Researcher: A serine at the start of a helix, flanked by an aspartate and a leucine, marks this site on a carrier domain-containing protein from Chloroflexota. The binder is a nanobody, and numbering runs sequentially along each chain.

The target sequence is: MTAKVIEQFILDDLLLGMRQDPIAPDESLISSGILDSLALLRLITFLEERFGIAIEDHEVMQENFETIARMEAFVAAKQPA

The starting nanobody is: QVQLQESGGGLVQAGGSLRLSCTTSGLTLSDVALSWFRQAPGEEREFVGAIDVSSGRTDYADSVKGRFTISRDNAKNTFYLQMNSLKTEDTAVYYCAALSLDRDNGGSLSLYWGQGTQVTVSS

The predicted pose of the binder on its target:
Amino acid sequence: MTAKVIEQFILDDLLLGMRQDPIAPDESLISSGILDSLALLRLITFLEERFGIAIEDHEVMQENFETIARMEAFVAAKQPA
Amino acid sequence: QVQLQESGGGLVQAGGSLRLSCTTSGLTLSDVALSWFRQAPGEEREFVGAIDVSSGRTDYADSVKGRFTISRDNAKNTFYLQMNSLKTEDTAVYYCAALSLDRDNGGSLSLYWGQGTQVTVSS
Repeated sequence: MTAKVIEQFILDDLLLGMRQDPIAPDESLISSGILDSLALLRLITFLEERFGIAIEDHEVMQENFETIARMEAFVAAKQPA
Repeated sequence: QVQLQESGGGLVQAGGSLRLSCTTSGLTLSDVALSWFRQAPGEEREFVGAIDVSSGRTDYADSVKGRFTISRDNAKNTFYLQMNSLKTEDTAVYYCAALSLDRDNGGSLSLYWGQGTQVTVSS
């Protein structure tokens, strides 16, 4: 559910139809150059709004957002119980 | 040390215009998104708009599209938020922010914030 929501946002809103193939959960998004800094800013903002979480400045690091799988784990750890 | 400082806030009547400035220092400008956020009392921080330094691509929140414009002056390390057709709901503390991605330095990703400037739109 979370991973699918994140994938769809990336495909539709960040990549704007330039890519139609699914994004594998372990596919590199930052190191690969698929997402630039503006896309990452929008992605971080989306995660906060869509999942009701607060992402602290020190949590803004490549380790947390490199792949959909990492983002899904990050969101799950931040969501209220 | 990266520093961002906003200026240009103040009191303005609805329908008026205001230009905010954000001066940056210590920021490597190779892969950076320069952005504005705002926060009204008792509300969560809201994305307003951003510009990608390398490409010049911009993105804006739907609530401000057509009224707000981001621009840059590279020579002065300053970027701006031009706010036109202001509404009372635009009243907030406005923050500039920078998301820096350094792909060469182990893929460092950092988010920096200014201190905020108050914008008050009176009816």

How do the two meet?

Modeller: All structures and outcomes here are computed predictions, not measurements. The serine is target S37, which binder D31 hydrogen bonds. The nanobody's CDR loops and framework cover the helix that follows, including L38, L40, L41 and R42, and CDR3 also reaches target I30 and V60 to Q62.

Researcher: Take T to L at position 58, in CDR2, where the threonine only grazes target L38. Is this variant predicted to enhance binding?

Modeller: No, predicted binding is essentially unaltered. The leucine finds no lasting contact, so its extra hydrophobic surface probably goes unused. The starting design remains the current lead.

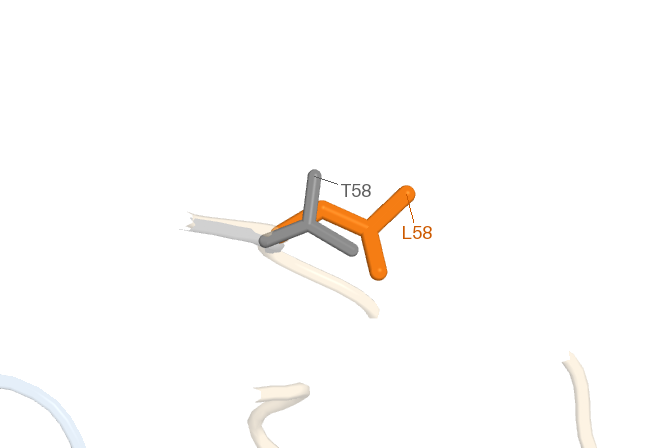
T to L at position 58, with no target residue near enough to draw; close-ups show the old side chain in gray, the new in orange and target residues in blue. Each close-up shows one of several predicted models, with close polar atoms joined by dashes; a bond that most other predictions lack is treated as absent in the text.

Researcher: Binder L111, in CDR3, packs against target V60. How does L to R at position 111 fare against the current lead?

Modeller: It fares better in the predictions and becomes the current lead. The arginine still touches V60, and adds a salt bridge to target D57 and a hydrogen bond to the backbone of I55. Its long stem can plausibly stand in for leucine while its charged tip reaches polar partners. Binder F47 and L99 also gain packing, on target L41 and I44 respectively.

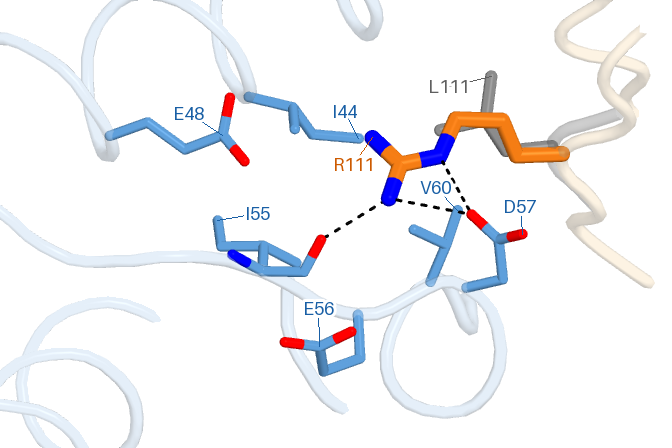
L to R at position 111, with target I55, D57 and V60.

Researcher: Binder L99, in CDR3, rests on target L40, L41 and I44. Is F to be counted an improvement there, as L to F at position 99?

Modeller: No, it's a predicted step backward, so leucine stays. The ring keeps all three partners and adds target V60, while binder F47 reaches target T45. The contacts don't explain the loss, and touching more residues need not mean fitting better.

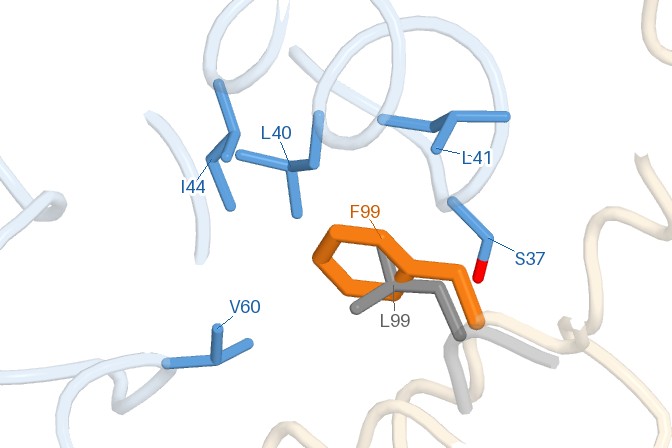
L to F at position 99, with target L40, L41, I44 and V60.

Researcher: Consider D to L at position 31 together with L to T at position 109. In CDR1, D31 hydrogen bonds to the side chain and backbone of target S37, and in CDR3, L109 packs on target V60, M61 and Q62. Does the pair enhance predicted binding?

Modeller: No, it greatly reduces predicted binding, and neither mutation is kept. L31 holds S37 only through its own backbone. T109 touches V60 and hydrogen bonds to the backbones of V60 and M61, but no longer packs on M61 or Q62. Binder A33 and L99 also lose contacts. Either mutation could be responsible.

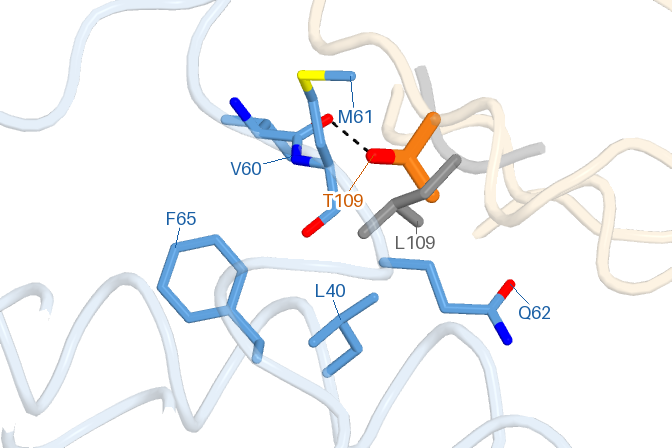
L to T at position 109, with target V60, M61 and Q62.

Researcher: How does L to Y at position 109 fare alone, replacing that same leucine on target V60, M61 and Q62?

Modeller: It fares far worse in the predictions and is dropped. The tyrosine keeps those partners, adds target I30 and L40, and hydrogen bonds to E66. Elsewhere, binder D31 loses its bond to the S37 backbone, and F47 and L99 lose their recently gained packing. Making room for the ring may shift the whole nanobody.

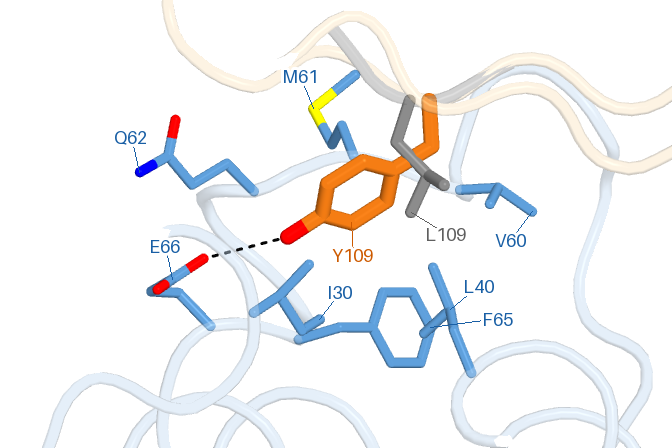
L to Y at position 109, with target I30, L40, V60, M61, Q62 and E66.

Researcher: Binder D52, in CDR2, packs on target L38 and lies near the like charge of target D36. Is D to W at position 52 an improvement?

Modeller: No, it's predicted to be a step backward, and the current lead stands. Tryptophan removes the charge, packs on D36 and L38, and hydrogen bonds to S37. Those contacts look favorable, so it is only an inference that the ring is too bulky for this spot.

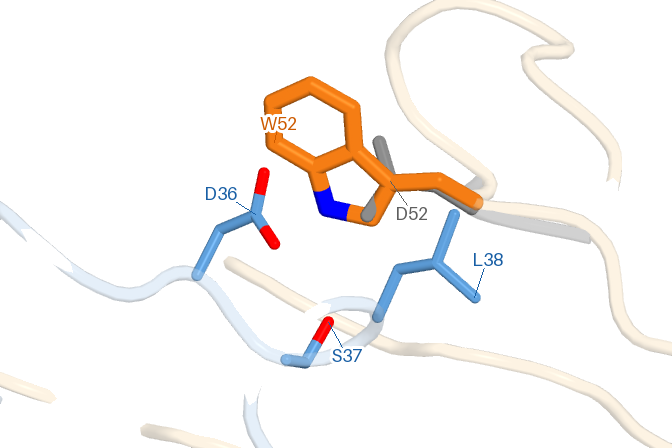
D to W at position 52, with target D36, S37 and L38.

Researcher: Does L to V at position 99 enhance predicted binding, given that the leucine covers target L40, L41 and I44?

Modeller: No, it is expected to stay about the same, and leucine is retained. Valine keeps L41 and touches S37 but gives up L40 and I44. Those two contacts appear dispensable at this position.

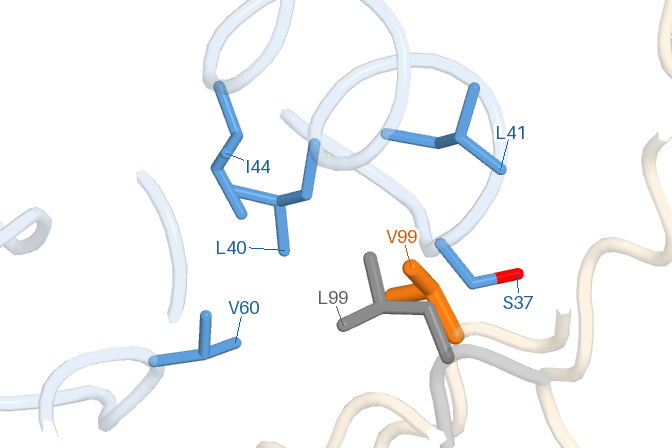
L to V at position 99, with target S37, L40, L41 and I44.

Researcher: Binder G107, in CDR3, hardly reaches target Q62. How does G to N at position 107 compare with the current lead?

Modeller: It is predicted to fare better and is carried forward alongside R111. The asparagine packs on target I30 and Q62, and binder L109 now reaches target L40. A modest side chain may fill a gap here, and replacing glycine may also steady the loop.

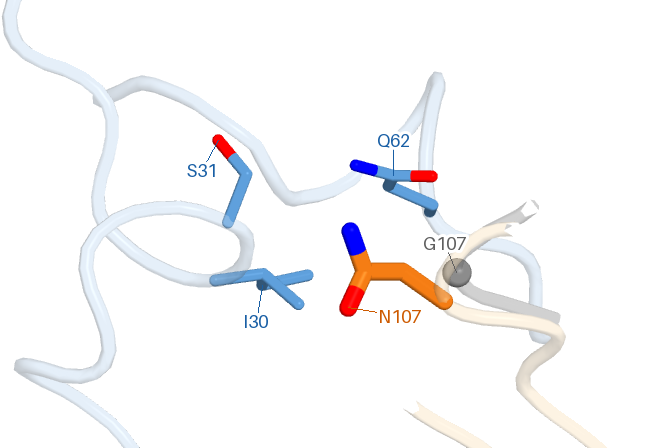
G to N at position 107, with target I30, S31 and Q62.

Researcher: Binder L109 now lies against target L40, V60 and M61. Is L to D at position 109 an improvement?

Modeller: No, it's a large step backward in the predictions and is discarded. The aspartate keeps M61 and hydrogen bonds to the Q62 backbone, but loses L40 and V60 and sits near the negative charge of target E63. Several hydrogen bonds from CDR1 to target S37 also disappear, though one forms. A charge probably suits this hydrophobic patch poorly.

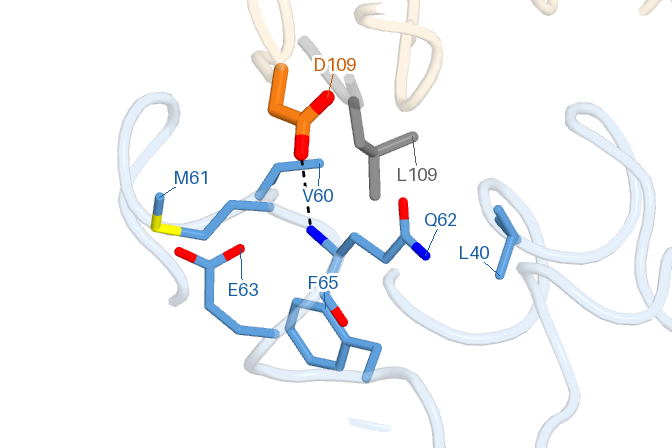
L to D at position 109, with target L40, V60, M61, Q62 and E63.

Researcher: What about D to Q at position 31, replacing the aspartate that hydrogen bonds to target S37? Does it enhance predicted binding?

Modeller: No, computed binding is about unaltered, so D31 stays. Glutamine only brushes target D36 and S37, while binder D52 picks up a hydrogen bond to S37, perhaps compensating. That points toward position 109 as the trouble in the earlier pair, without clearing leucine at 31.

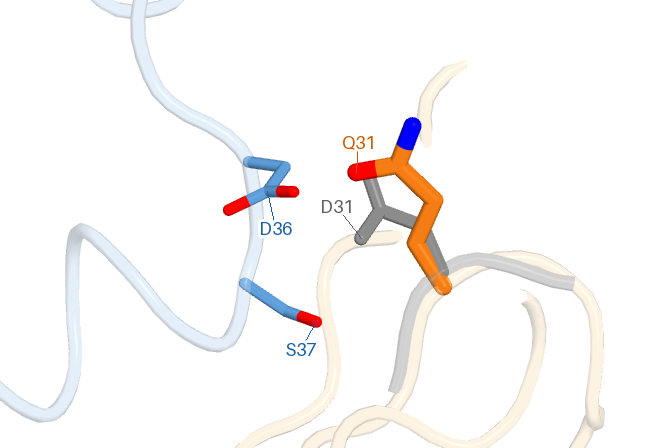
D to Q at position 31, with target D36 and S37.

Researcher: Take D to L at position 52 with S to I at position 100. D52 touches target L38 close to D36, and S100, in CDR3, has no persistent target contact. How does this variant fare?

Modeller: It fares better in the predictions, and both mutations join the current lead. L52 packs on L38 without placing a negative charge beside D36, and is less bulky than tryptophan. I100 still has no steady contact, though it could influence the loop's shape. Binder D31 gains a backbone hydrogen bond to S37, and N107 loses Q62. Relief of repulsion is plausible, but neither mutation can be credited alone.

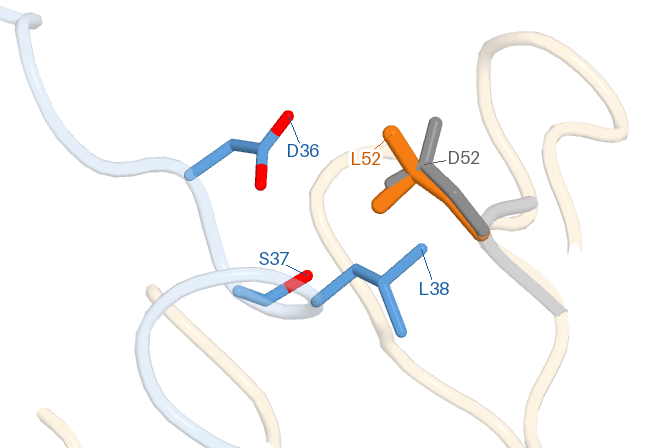
D to L at position 52, with target D36, S37 and L38.

Researcher: Binder G106, in CDR3, just skims target Q62. Is G to S at position 106 an improvement?

Modeller: No, it's predicted to be on par, and glycine stays. Serine also scarcely reaches Q62, so its hydroxyl seems to have little to work with.

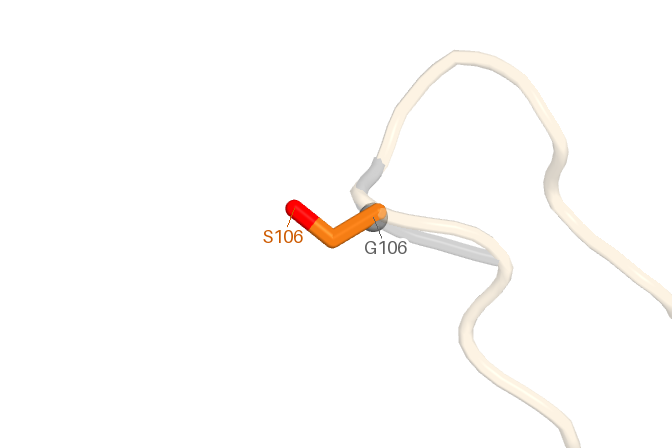
G to S at position 106, with no target residue near enough to draw.

Researcher: With L52 and I100 in place, L109 still packs on target L40, V60 and M61. Does L to D at position 109 enhance predicted binding in this setting?

Modeller: No, it sharply reduces predicted binding and is dropped again. The aspartate touches M61 and hydrogen bonds to Q62, but gives up L40 and V60. It isn't close to E63 this time, so lost hydrophobic packing is the likelier common cause.

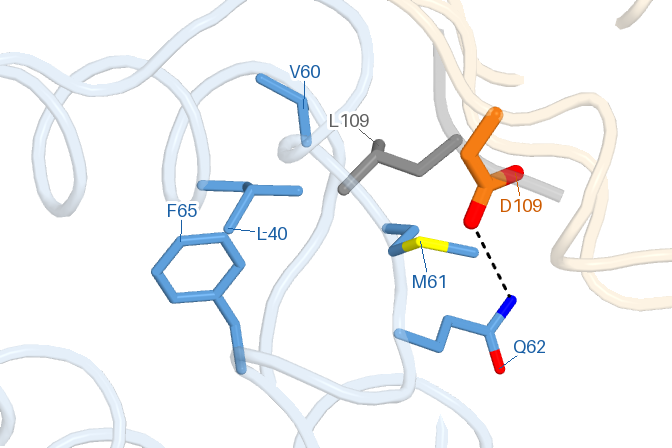
L to D at position 109, with target L40, V60, M61 and Q62.

Researcher: In the current lead, binder L99 touches target L40 and L41. How does L to Y at position 99 fare?

Modeller: It is expected to fare about equally, so leucine remains. Tyrosine keeps L41 and trades L40 for I44, while other contacts reshuffle. Since this ring is tolerated, size alone doesn't explain the result with phenylalanine, although that came in an earlier lead.

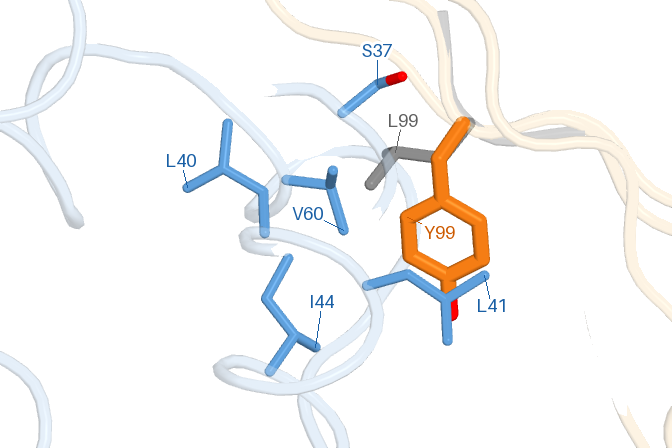
L to Y at position 99, with target L40, L41 and I44.

Researcher: Is G to N at position 106 an improvement on the glycine that skims target Q62?

Modeller: No, it's on par in the predictions and isn't kept. Like serine, asparagine makes only a glancing contact with Q62. Unlike its neighbor 107, this position seems too far from the target to contribute.

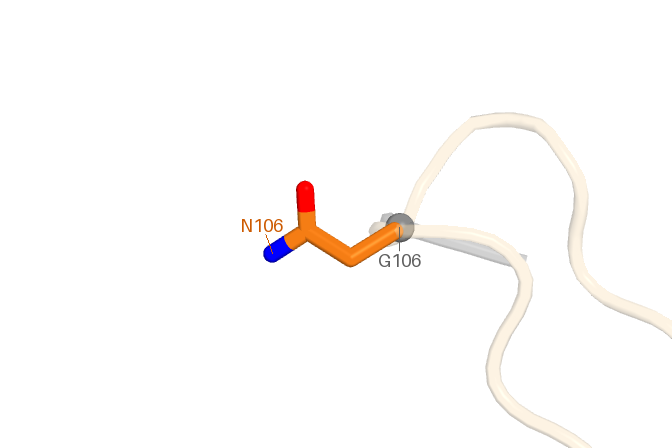
G to N at position 106, with no target residue near enough to draw.

Researcher: Binder R103, in CDR3, hydrogen bonds to the backbones of target I30 and L35. Does R to F at position 103 enhance predicted binding?

Modeller: No, it reduces predicted binding, so arginine stays. Phenylalanine only grazes I30, and binder N107 loses its contact there too. The ring cannot donate hydrogen bonds to backbone carbonyls, which probably costs CDR3 an anchor on this target loop.

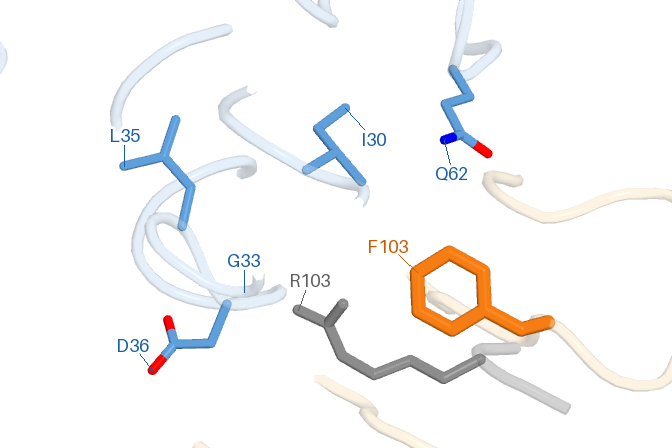
R to F at position 103, with target I30, G33, L35 and D36.

Researcher: Which design is best overall?

Modeller: The one carrying L52, I100, N107 and R111. It is predicted to bind far better than the start, with a confidently modelled interface.

Its sequence is: QVQLQESGGGLVQAGGSLRLSCTTSGLTLSDVALSWFRQAPGEEREFVGAILVSSGRTDYADSVKGRFTISRDNAKNTFYLQMNSLKTEDTAVYYCAALILDRDNGNSLSRYWGQGTQVTVSS

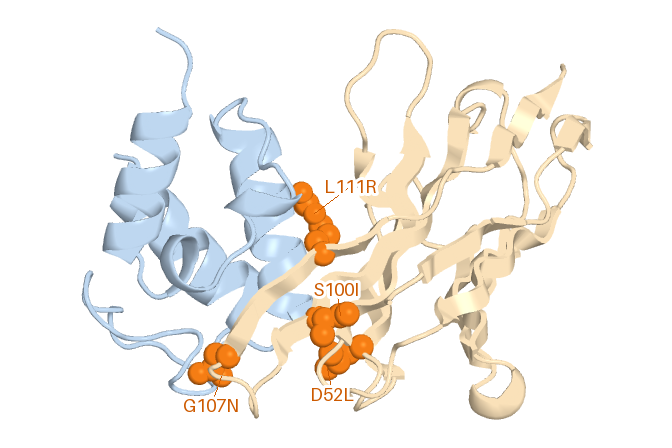
The final complex, with the target in pale blue, the binder in pale orange and side chains that differ from the start as orange spheres.

Researcher: So what does this target want from a binder?

Modeller: The predictions favor a hydrophobic center with polar anchors around it. Leucine at binder position 109, on target L40, V60 and M61, looks hardest to replace. Arginine is favored at 111, for target D57 and the I55 backbone, and at 103, for the I30 and L35 backbones. Asparagine at 107 adds packing on target I30, and leucine at 52 appears to suit target L38, though it is only seen together with I100.

The modelled interface also uses the backbone of binder residues 31 to 33 on target S37, and salt bridges from binder R57 and D59 to target D36 and R42. Binder F37 and F47 pack on the target helix, and W113 hydrogen bonds to target D57. The importance of these contacts is largely untested.

Position 99 tolerates valine or tyrosine over target L41, and 31 tolerates glutamine, while the mutations at 58 and 106 offer nothing. The predictions argue against aspartate or tyrosine at 109, and probably threonine, against tryptophan at 52, and against phenylalanine at 99 or 103.